# Substitutions in a minibinder against an actinomycete oxidoreductase

The surface this binder covers is made of a β-strand, neighbouring helices and adjoining loops, with both hydrophobic and charged side chains. It belongs to an SDR family NAD(P)-dependent oxidoreductase from Actinomycetes, and the sequence shown may be just one domain of that protein.

Target: MRLAGRSVLVTGATGGIGGAITHDLARRGCAVIVTGRRQTHVTRLVTELGPPARGLVADLTKPEEIRDLLASADPVDVLVANAGS

Starting design, an 82-residue minibinder: MSEEEEEKIIEKAREIVEETEELIEKVEKDEEARKKAAQSYEELMKQIMHFANGGGDIFTYVWYKRDGIFIPLELIESFLSR

The predicted pose of the binder on its target:
Amino acid sequence: MRLAGRSVLVTGATGGIGGAITHDLARRGCAVIVTGRRQTHVTRLVTELGPPARGLVADLTKPEEIRDLLASADPVDVLVANAGS
Amino acid sequence: MSEEEEEKIIEKAREIVEETEELIEKVEKDEEARKKAAQSYEELMKQIMHFANGGGDIFTYVWYKRDGIFIPLELIESFLSR
């Protein structure tokens, strides 16, 4: 697996396609960092995925929160951005 | 959501991840393509904000980070036309 062991940040991960991408990445052995706007949705997804998945809450309409997110997730090898529902 | 719709989403997600692996392999092999496609941090932030503001409806953008720069995998290859 070329993605196995890589760190992948997924935005919009609590939506349908974002959740499915996240689950598939975790199945492949990626260290997935899921992000979303609402803590309850992020927490639920992280619980479903199990370790080593982790979550970060961010409002990505705000540039400073995107900067903080990318700094908090570092190192990130792959970024996946999904449209919201 | 029906089981049929859920299965389609899961299959699409798998396709996106598989295509991501293929595109990473291609850009790893081609330094000139990487240099041409490279986006600055500011350009990446604009794309992320675009999606957060509802700019993309049914598709996913993927970036690969190499040597401190972001390479848009969707924009390098016509992802939907492959």

All structures and binding changes here are computed, and none has been checked by measurement.

Each round makes one substitution in the baseline, the best design so far. Target residues are always marked as such, and all others belong to the binder.

## Round 1: T60I

Thr60, on the binder's first strand, hydrogen-bonds to target Asn82. What is the binding verdict on T60I?

Result: Unfavorable, with weaker binding predicted. Ile60 rests against target Ile17 and Asn82 but has no hydroxyl for the hydrogen bond, and Ala52 loses contact with target Thr61. The new packing probably fails to repay these losses. The starting design remains the baseline.

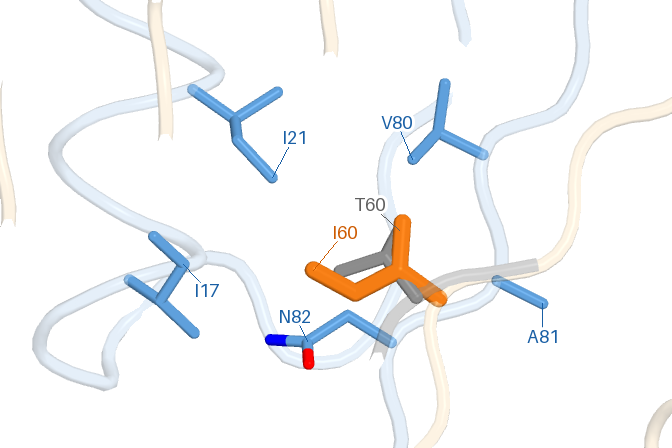
T60I with target Ile17, Ile21, Val80, Ala81 and Asn82, showing the old side chain in gray, the new one in orange and target residues in blue. In every panel, a dashed line is a polar contact in that particular model; a bond that most other predictions lack is treated as absent in the text.

## Round 2: L44S

Leu44, in the third helix, lies against target Leu79. Is L44S a favorable change?

Result: No, it is predicted to weaken binding. Ser44 makes no lasting target contact, and nearby Ile48 loses target Leu60 and Ile66. A small polar side chain probably leaves this hydrophobic cluster underfilled. Leu44 stays.

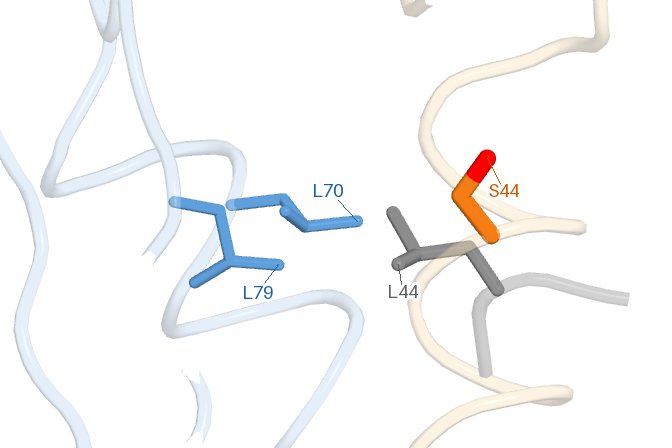
L44S with target Leu70 and Leu79.

## Round 3: Y64L

Tyr64, on the first strand, only grazes target Arg6, Asp77 and Val78. Would one expect Y64L to bind less well than the baseline?

Result: Yes, far weaker binding is expected. Leu64 grazes the same residues, so its own contacts do not explain the drop. The tyrosine may support the binder's fold or the placement of this strand, and it is retained.

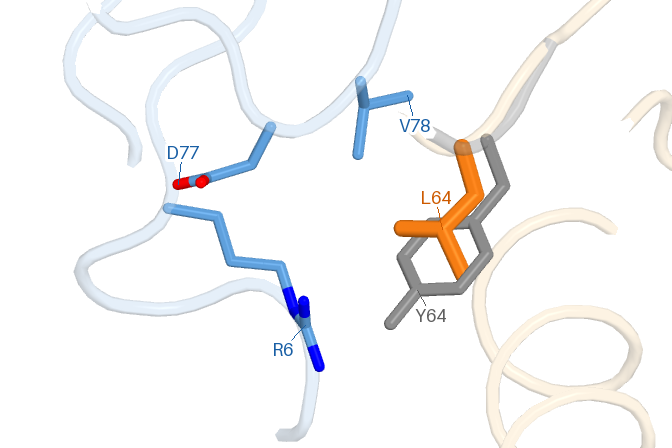
Y64L with target Arg6, Asp77 and Val78.

## Round 4: I24F

Ile24, in the first helix, makes only slight contact with target Leu3 and Val78. Which word fits the binding of I24F, stronger or weaker?

Result: Weaker, by prediction. Phe24 settles against target Leu3, Arg6 and Val78, but Glu21 loses its hydrogen bond to the backbone of target Leu3, and Val62 and Lys65 lose packing contacts. The larger ring seems to gain its place at the expense of others. Ile24 stays.

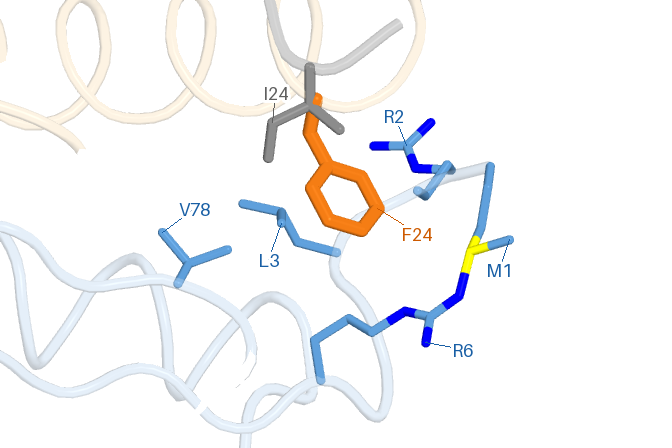
I24F with target Met1, Arg2, Leu3, Arg6 and Val78.

## Round 5: I48N

Ile48, in the third helix, sits among target Leu60, Ile66 and Leu79. True or false: relative to the baseline, I48N would favor binding?

Result: False; predicted binding is far worse. The variant cannot be placed reliably on the target, so its contacts are unknown. A likely cause is the cost of burying a polar amide among side chains that offer no hydrogen bonds. Ile48 is kept.

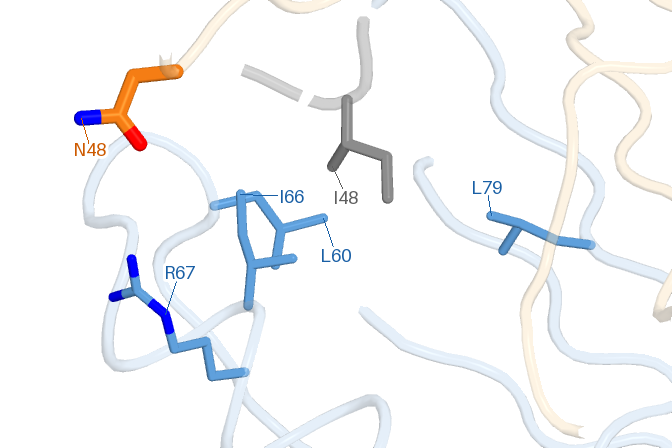
I48N laid onto the earlier design's pose, with target Leu60, Ile66, Arg67 and Leu79.

## Round 6: L44Y

Leu44 still meets target Leu79 from the third helix. What is the verdict on L44Y?

Result: Unfavorable, with much weaker binding predicted and no trustworthy model of the complex. Tyrosine may be too bulky or too polar here. Together with serine, it suggests that the site suits a medium-sized aliphatic side chain. The baseline is unchanged.

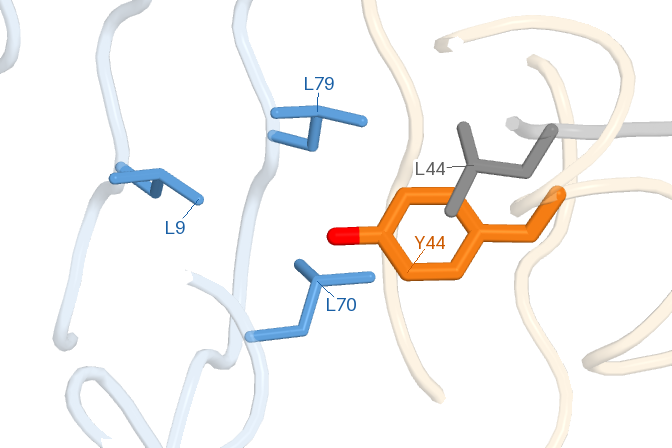
L44Y with target Leu9, Leu70 and Leu79.

## Round 7: D57W

Asp57 lies in a loop, just brushing target Ala83. Does D57W count as a favorable change for binding?

Result: No, it is computed to be highly unfavorable. Trp57 also just brushes target Ala83, so the contacts offer no explanation. Aspartate often stabilizes turns, and a large aromatic residue might alter the loop leading into the first strand. Asp57 stays.

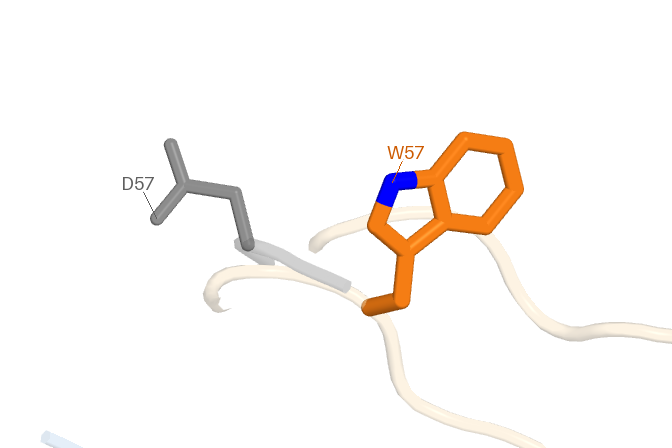
D57W with the old binder laid onto the new pose and no target residue near enough to draw.

## Round 8: I16A

Ile16, in the first helix, presses against target Ile17 and Ile21. Would one anticipate weaker binding from I16A than from the baseline?

Result: Yes, the predicted loss is large, and no dependable bound arrangement emerges. Alanine suits a helix well, but its methyl group is probably too short to reach the target's isoleucines. Ile16 is retained.

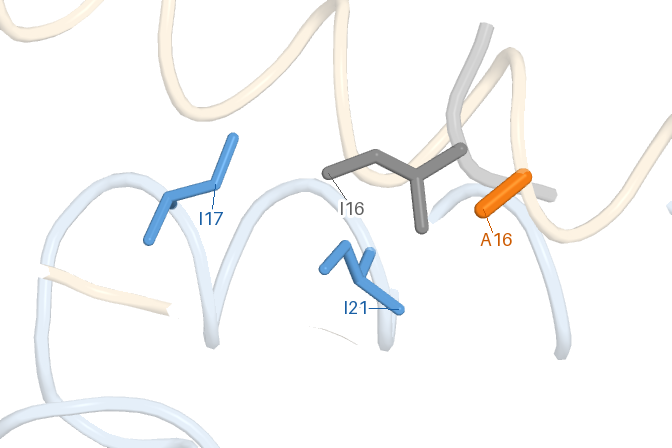
I16A laid onto the earlier design's pose, with target Ile17 and Ile21.

## Round 9: F70W

Phe70, on the second strand, has no consistent contact with the target. Is binding stronger or weaker with F70W?

Result: Stronger, in the prediction. Trp70 reaches target Val76 and Leu79, and Phe51 gains contact with target Asn82. The larger indole ring probably spans a gap to hydrophobic surface that phenylalanine cannot quite cross. F70W is carried forward as the new baseline.

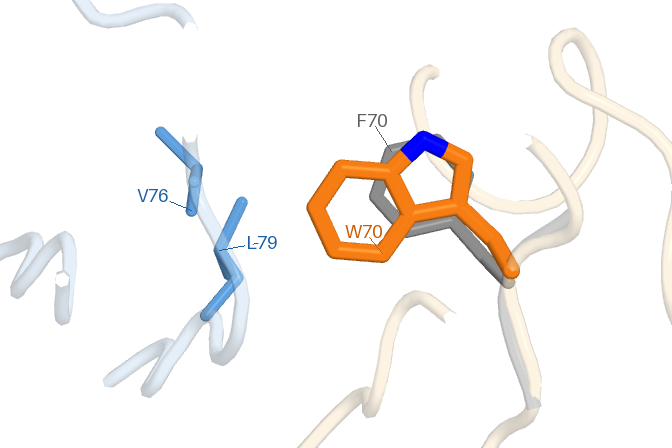
F70W with target Val76 and Leu79.

## Round 10: A13Q

Ala13, in the first helix, is tucked against target Ala20 and Ile21. True or false: A13Q would improve on the baseline's binding?

Result: False; it is predicted to weaken binding greatly. Gln13 keeps target Ile21 and hydrogen-bonds to target Asn82. However, Lys12 loses target Ile17, and Ile16 loses target Ile17 and Ile21. The longer side chain may wedge the helix away from the surface, outweighing the new bond. Ala13 stays.

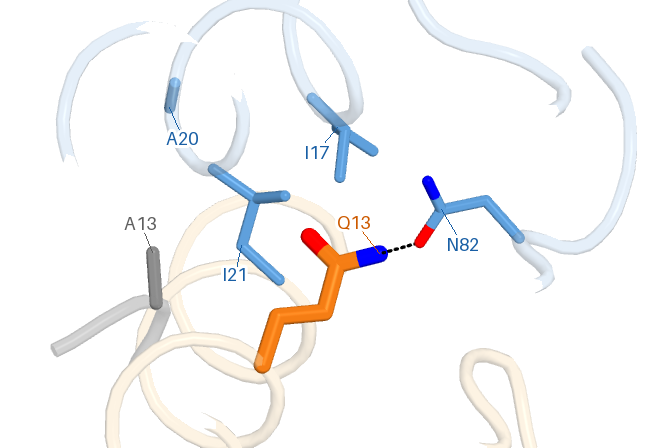
A13Q with target Ile17, Ala20, Ile21 and Asn82.

## Round 11: R14K

Arg14, in the first helix, holds its positive charge close to that of target Arg27. What is the binding verdict on R14K?

Result: Indifferent, with no real change predicted. Lys14 is no longer close to target Arg27 and only skims target Asp24 and Arg28. The swap preserves the charge, and the like-charge pairing apparently costs little. The baseline keeps Arg14.

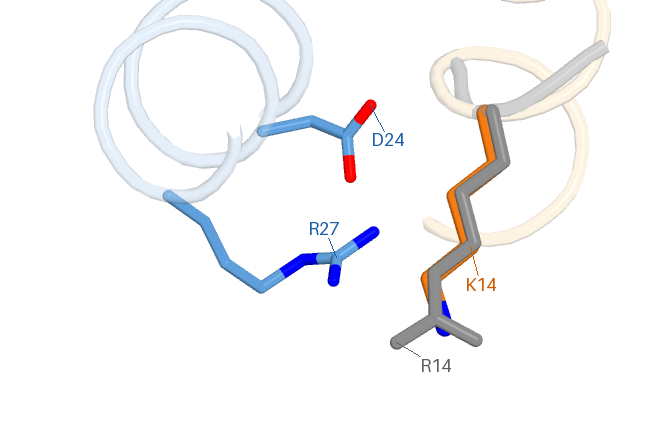
R14K with target Asp24 and Arg27.

## Round 12: R14M

R14M replaces the same arginine, near target Arg27, with an uncharged side chain. Is this favorable for binding?

Result: No, modelled binding is weaker. Met14 makes only glancing contact with target Asp24, Arg27 and Arg28, which does not explain the loss. Since lysine is tolerated, a positive charge may help here, perhaps through attraction to target Asp24 or to the binder's own glutamates. Arg14 stays.

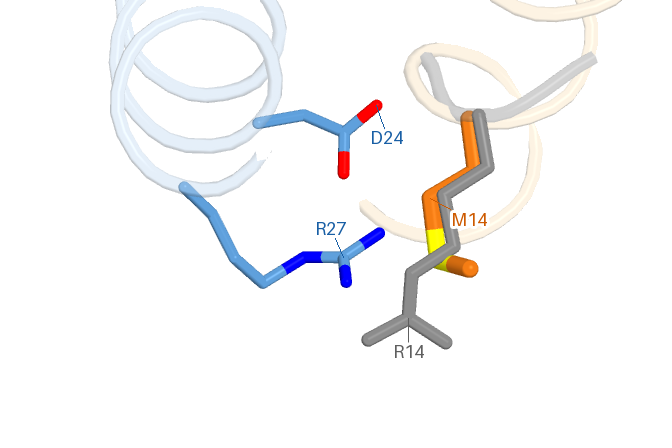
R14M with target Asp24 and Arg27.

## Round 13: V17E

Val17, in the binder's first helix, nestles against target Leu25 and Arg28. Should V17E be expected to bind less well than the baseline?

Result: Yes, much weaker binding is expected. Glu17 forms a salt bridge with target Arg28, but it also lies against target Leu25 and the negatively charged target Asp24. Glu18 loses its own bridge to target Arg28, and Ile16 loses target Ile17. Repulsion and partial burial of a charge probably outweigh the new pairing. Val17 is kept.

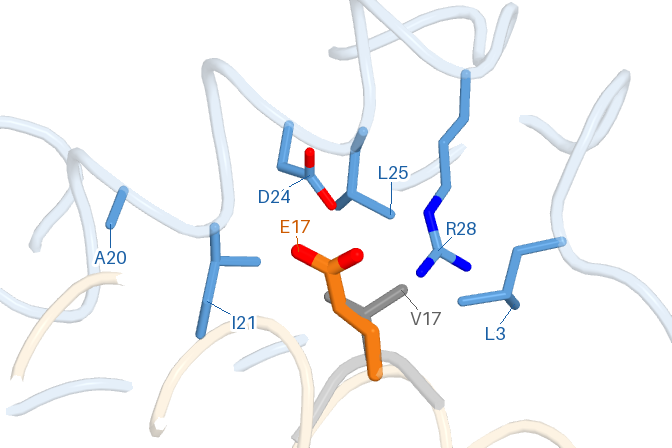
V17E with target Leu3, Ala20, Ile21, Asp24, Leu25 and Arg28.

## Round 14: Y64D

Tyr64, on the first strand, remains in marginal contact with target Arg6, Asp77 and Val78. Which describes binding after Y64D, stronger or weaker?

Result: Far weaker, as computed. Asp64 holds no steady contact, and the backbone hydrogen bond of Phe59 moves from target Ala83 to target Ala81, suggesting a shift in strand pairing. With leucine also faring badly, the tyrosine ring may have a structural role that its target contacts do not reveal. Tyr64 stays.

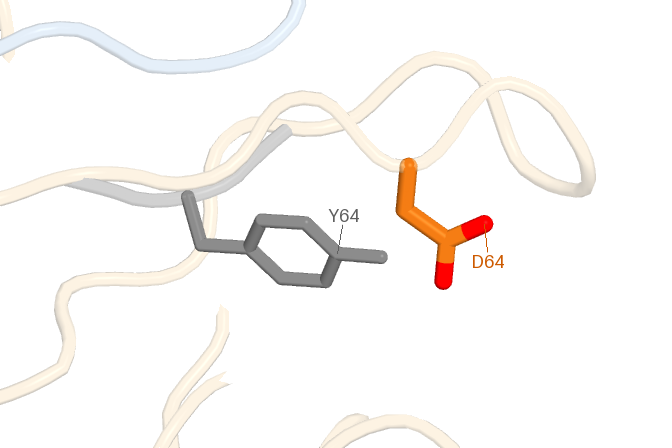
Y64D with the old binder laid onto the new pose and no target residue within drawing range.

## Round 15: W63R

Trp63, on the first strand, both packs against target Leu79 and shares a backbone hydrogen bond with it. True or false: W63R would favor binding over the baseline?

Result: False; it is predicted to disfavor binding. Arg63 forms a salt bridge with target Asp74, and its packing and backbone bond move to target Asp77. The strand appears to slip, trading hydrophobic cover of target Leu79 for a less valuable charge pair. Trp63 is retained.

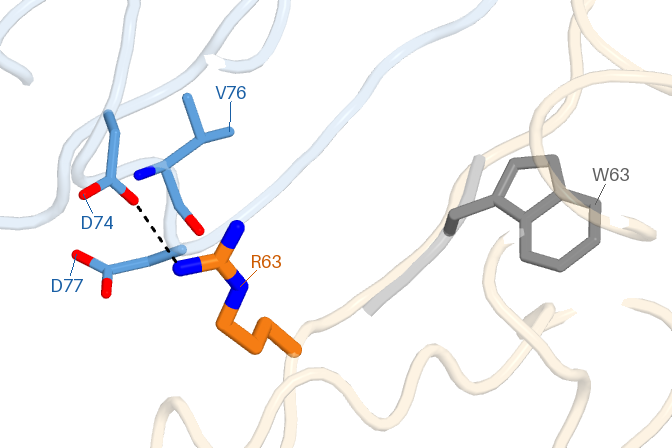
W63R with the old binder laid onto the new pose, beside target Asp74, Val76 and Asp77.

## Round 16: I16A

In the baseline carrying Trp70, Ile16 of the first helix still lies against target Ile17 and Ile21. What is the verdict on I16A in this setting?

Result: Unfavorable, with far weaker binding predicted again. Ala16 has no stable target contact, Lys12 loses target Ile17, and Ile10 replaces Ala13 against target Ala20. The helix seems to sit differently without the isoleucine, and Trp70 does not compensate. Ile16 stays.

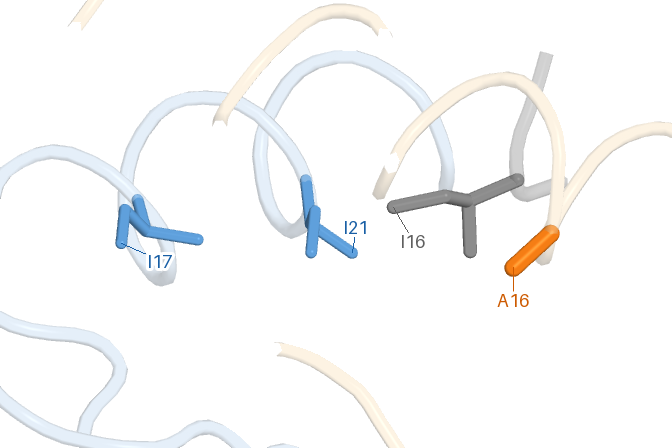
I16A with target Ile17 and Ile21.

## Round 17: E18K

Glu18, in the first helix, forms a salt bridge with target Arg28. Is the charge reversal E18K a favorable change?

Result: Yes, stronger binding is predicted. Lys18 gives up the bridge and scarcely touches target Arg28, so the contacts do not account for the gain. The bridge may be dispensable because Glu21 also pairs with that arginine, and lysine might ease repulsion within a glutamate-rich helix. E18K joins the baseline.

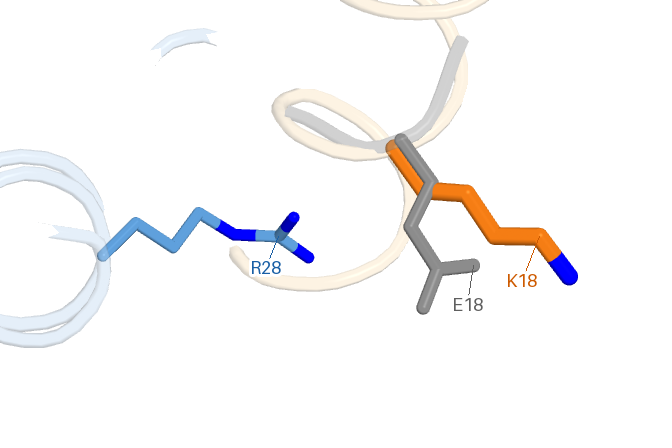
E18K with target Arg28.

## The best design and what this target wants

The best design is E18K+F70W. It is predicted to bind far better than the starting design, and its interface is modelled with confidence.

Final sequence: MSEEEEEKIIEKAREIVKETEELIEKVEKDEEARKKAAQSYEELMKQIMHFANGGGDIFTYVWYKRDGIWIPLELIESFLSR

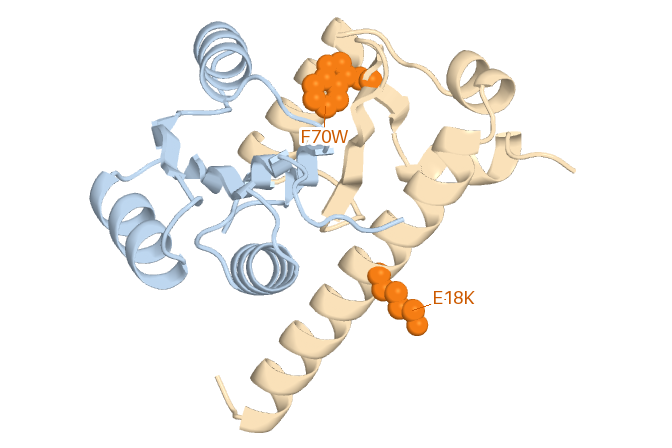
The whole final complex, with the target in pale blue, the binder in pale orange and the side chains changed by E18K+F70W as orange spheres.

The predictions favor a binder that pairs a strand with the target's strand and fits hydrophobic side chains closely around it. Phe59, Tyr61, Trp63 and Lys65 supply the backbone hydrogen bonds. In this region, the preferred choices are a threonine at position 60 that bonds to target Asn82, and tryptophans at 63 and 70 that cover target Leu79.

In the first helix, the predictions favor a small residue at 13, a larger aliphatic one at 16 against target Ile17 and Ile21, and a compact nonpolar one at 17. Arginine or lysine serves at 14, and lysine does better than glutamate at 18. In the third helix, they favor leucine at 44 and isoleucine at 48, the latter facing target Leu60, Ile66 and Leu79.

They disfavor polar or charged groups at the hydrophobic sites, a shortened side chain at 16, and extra bulk at 13, 24 or 44. Asp57 and Tyr64 also appear worth keeping despite their slight contact with the target. In these models, a new hydrogen bond or salt bridge does not pay when it disturbs the packing already in place.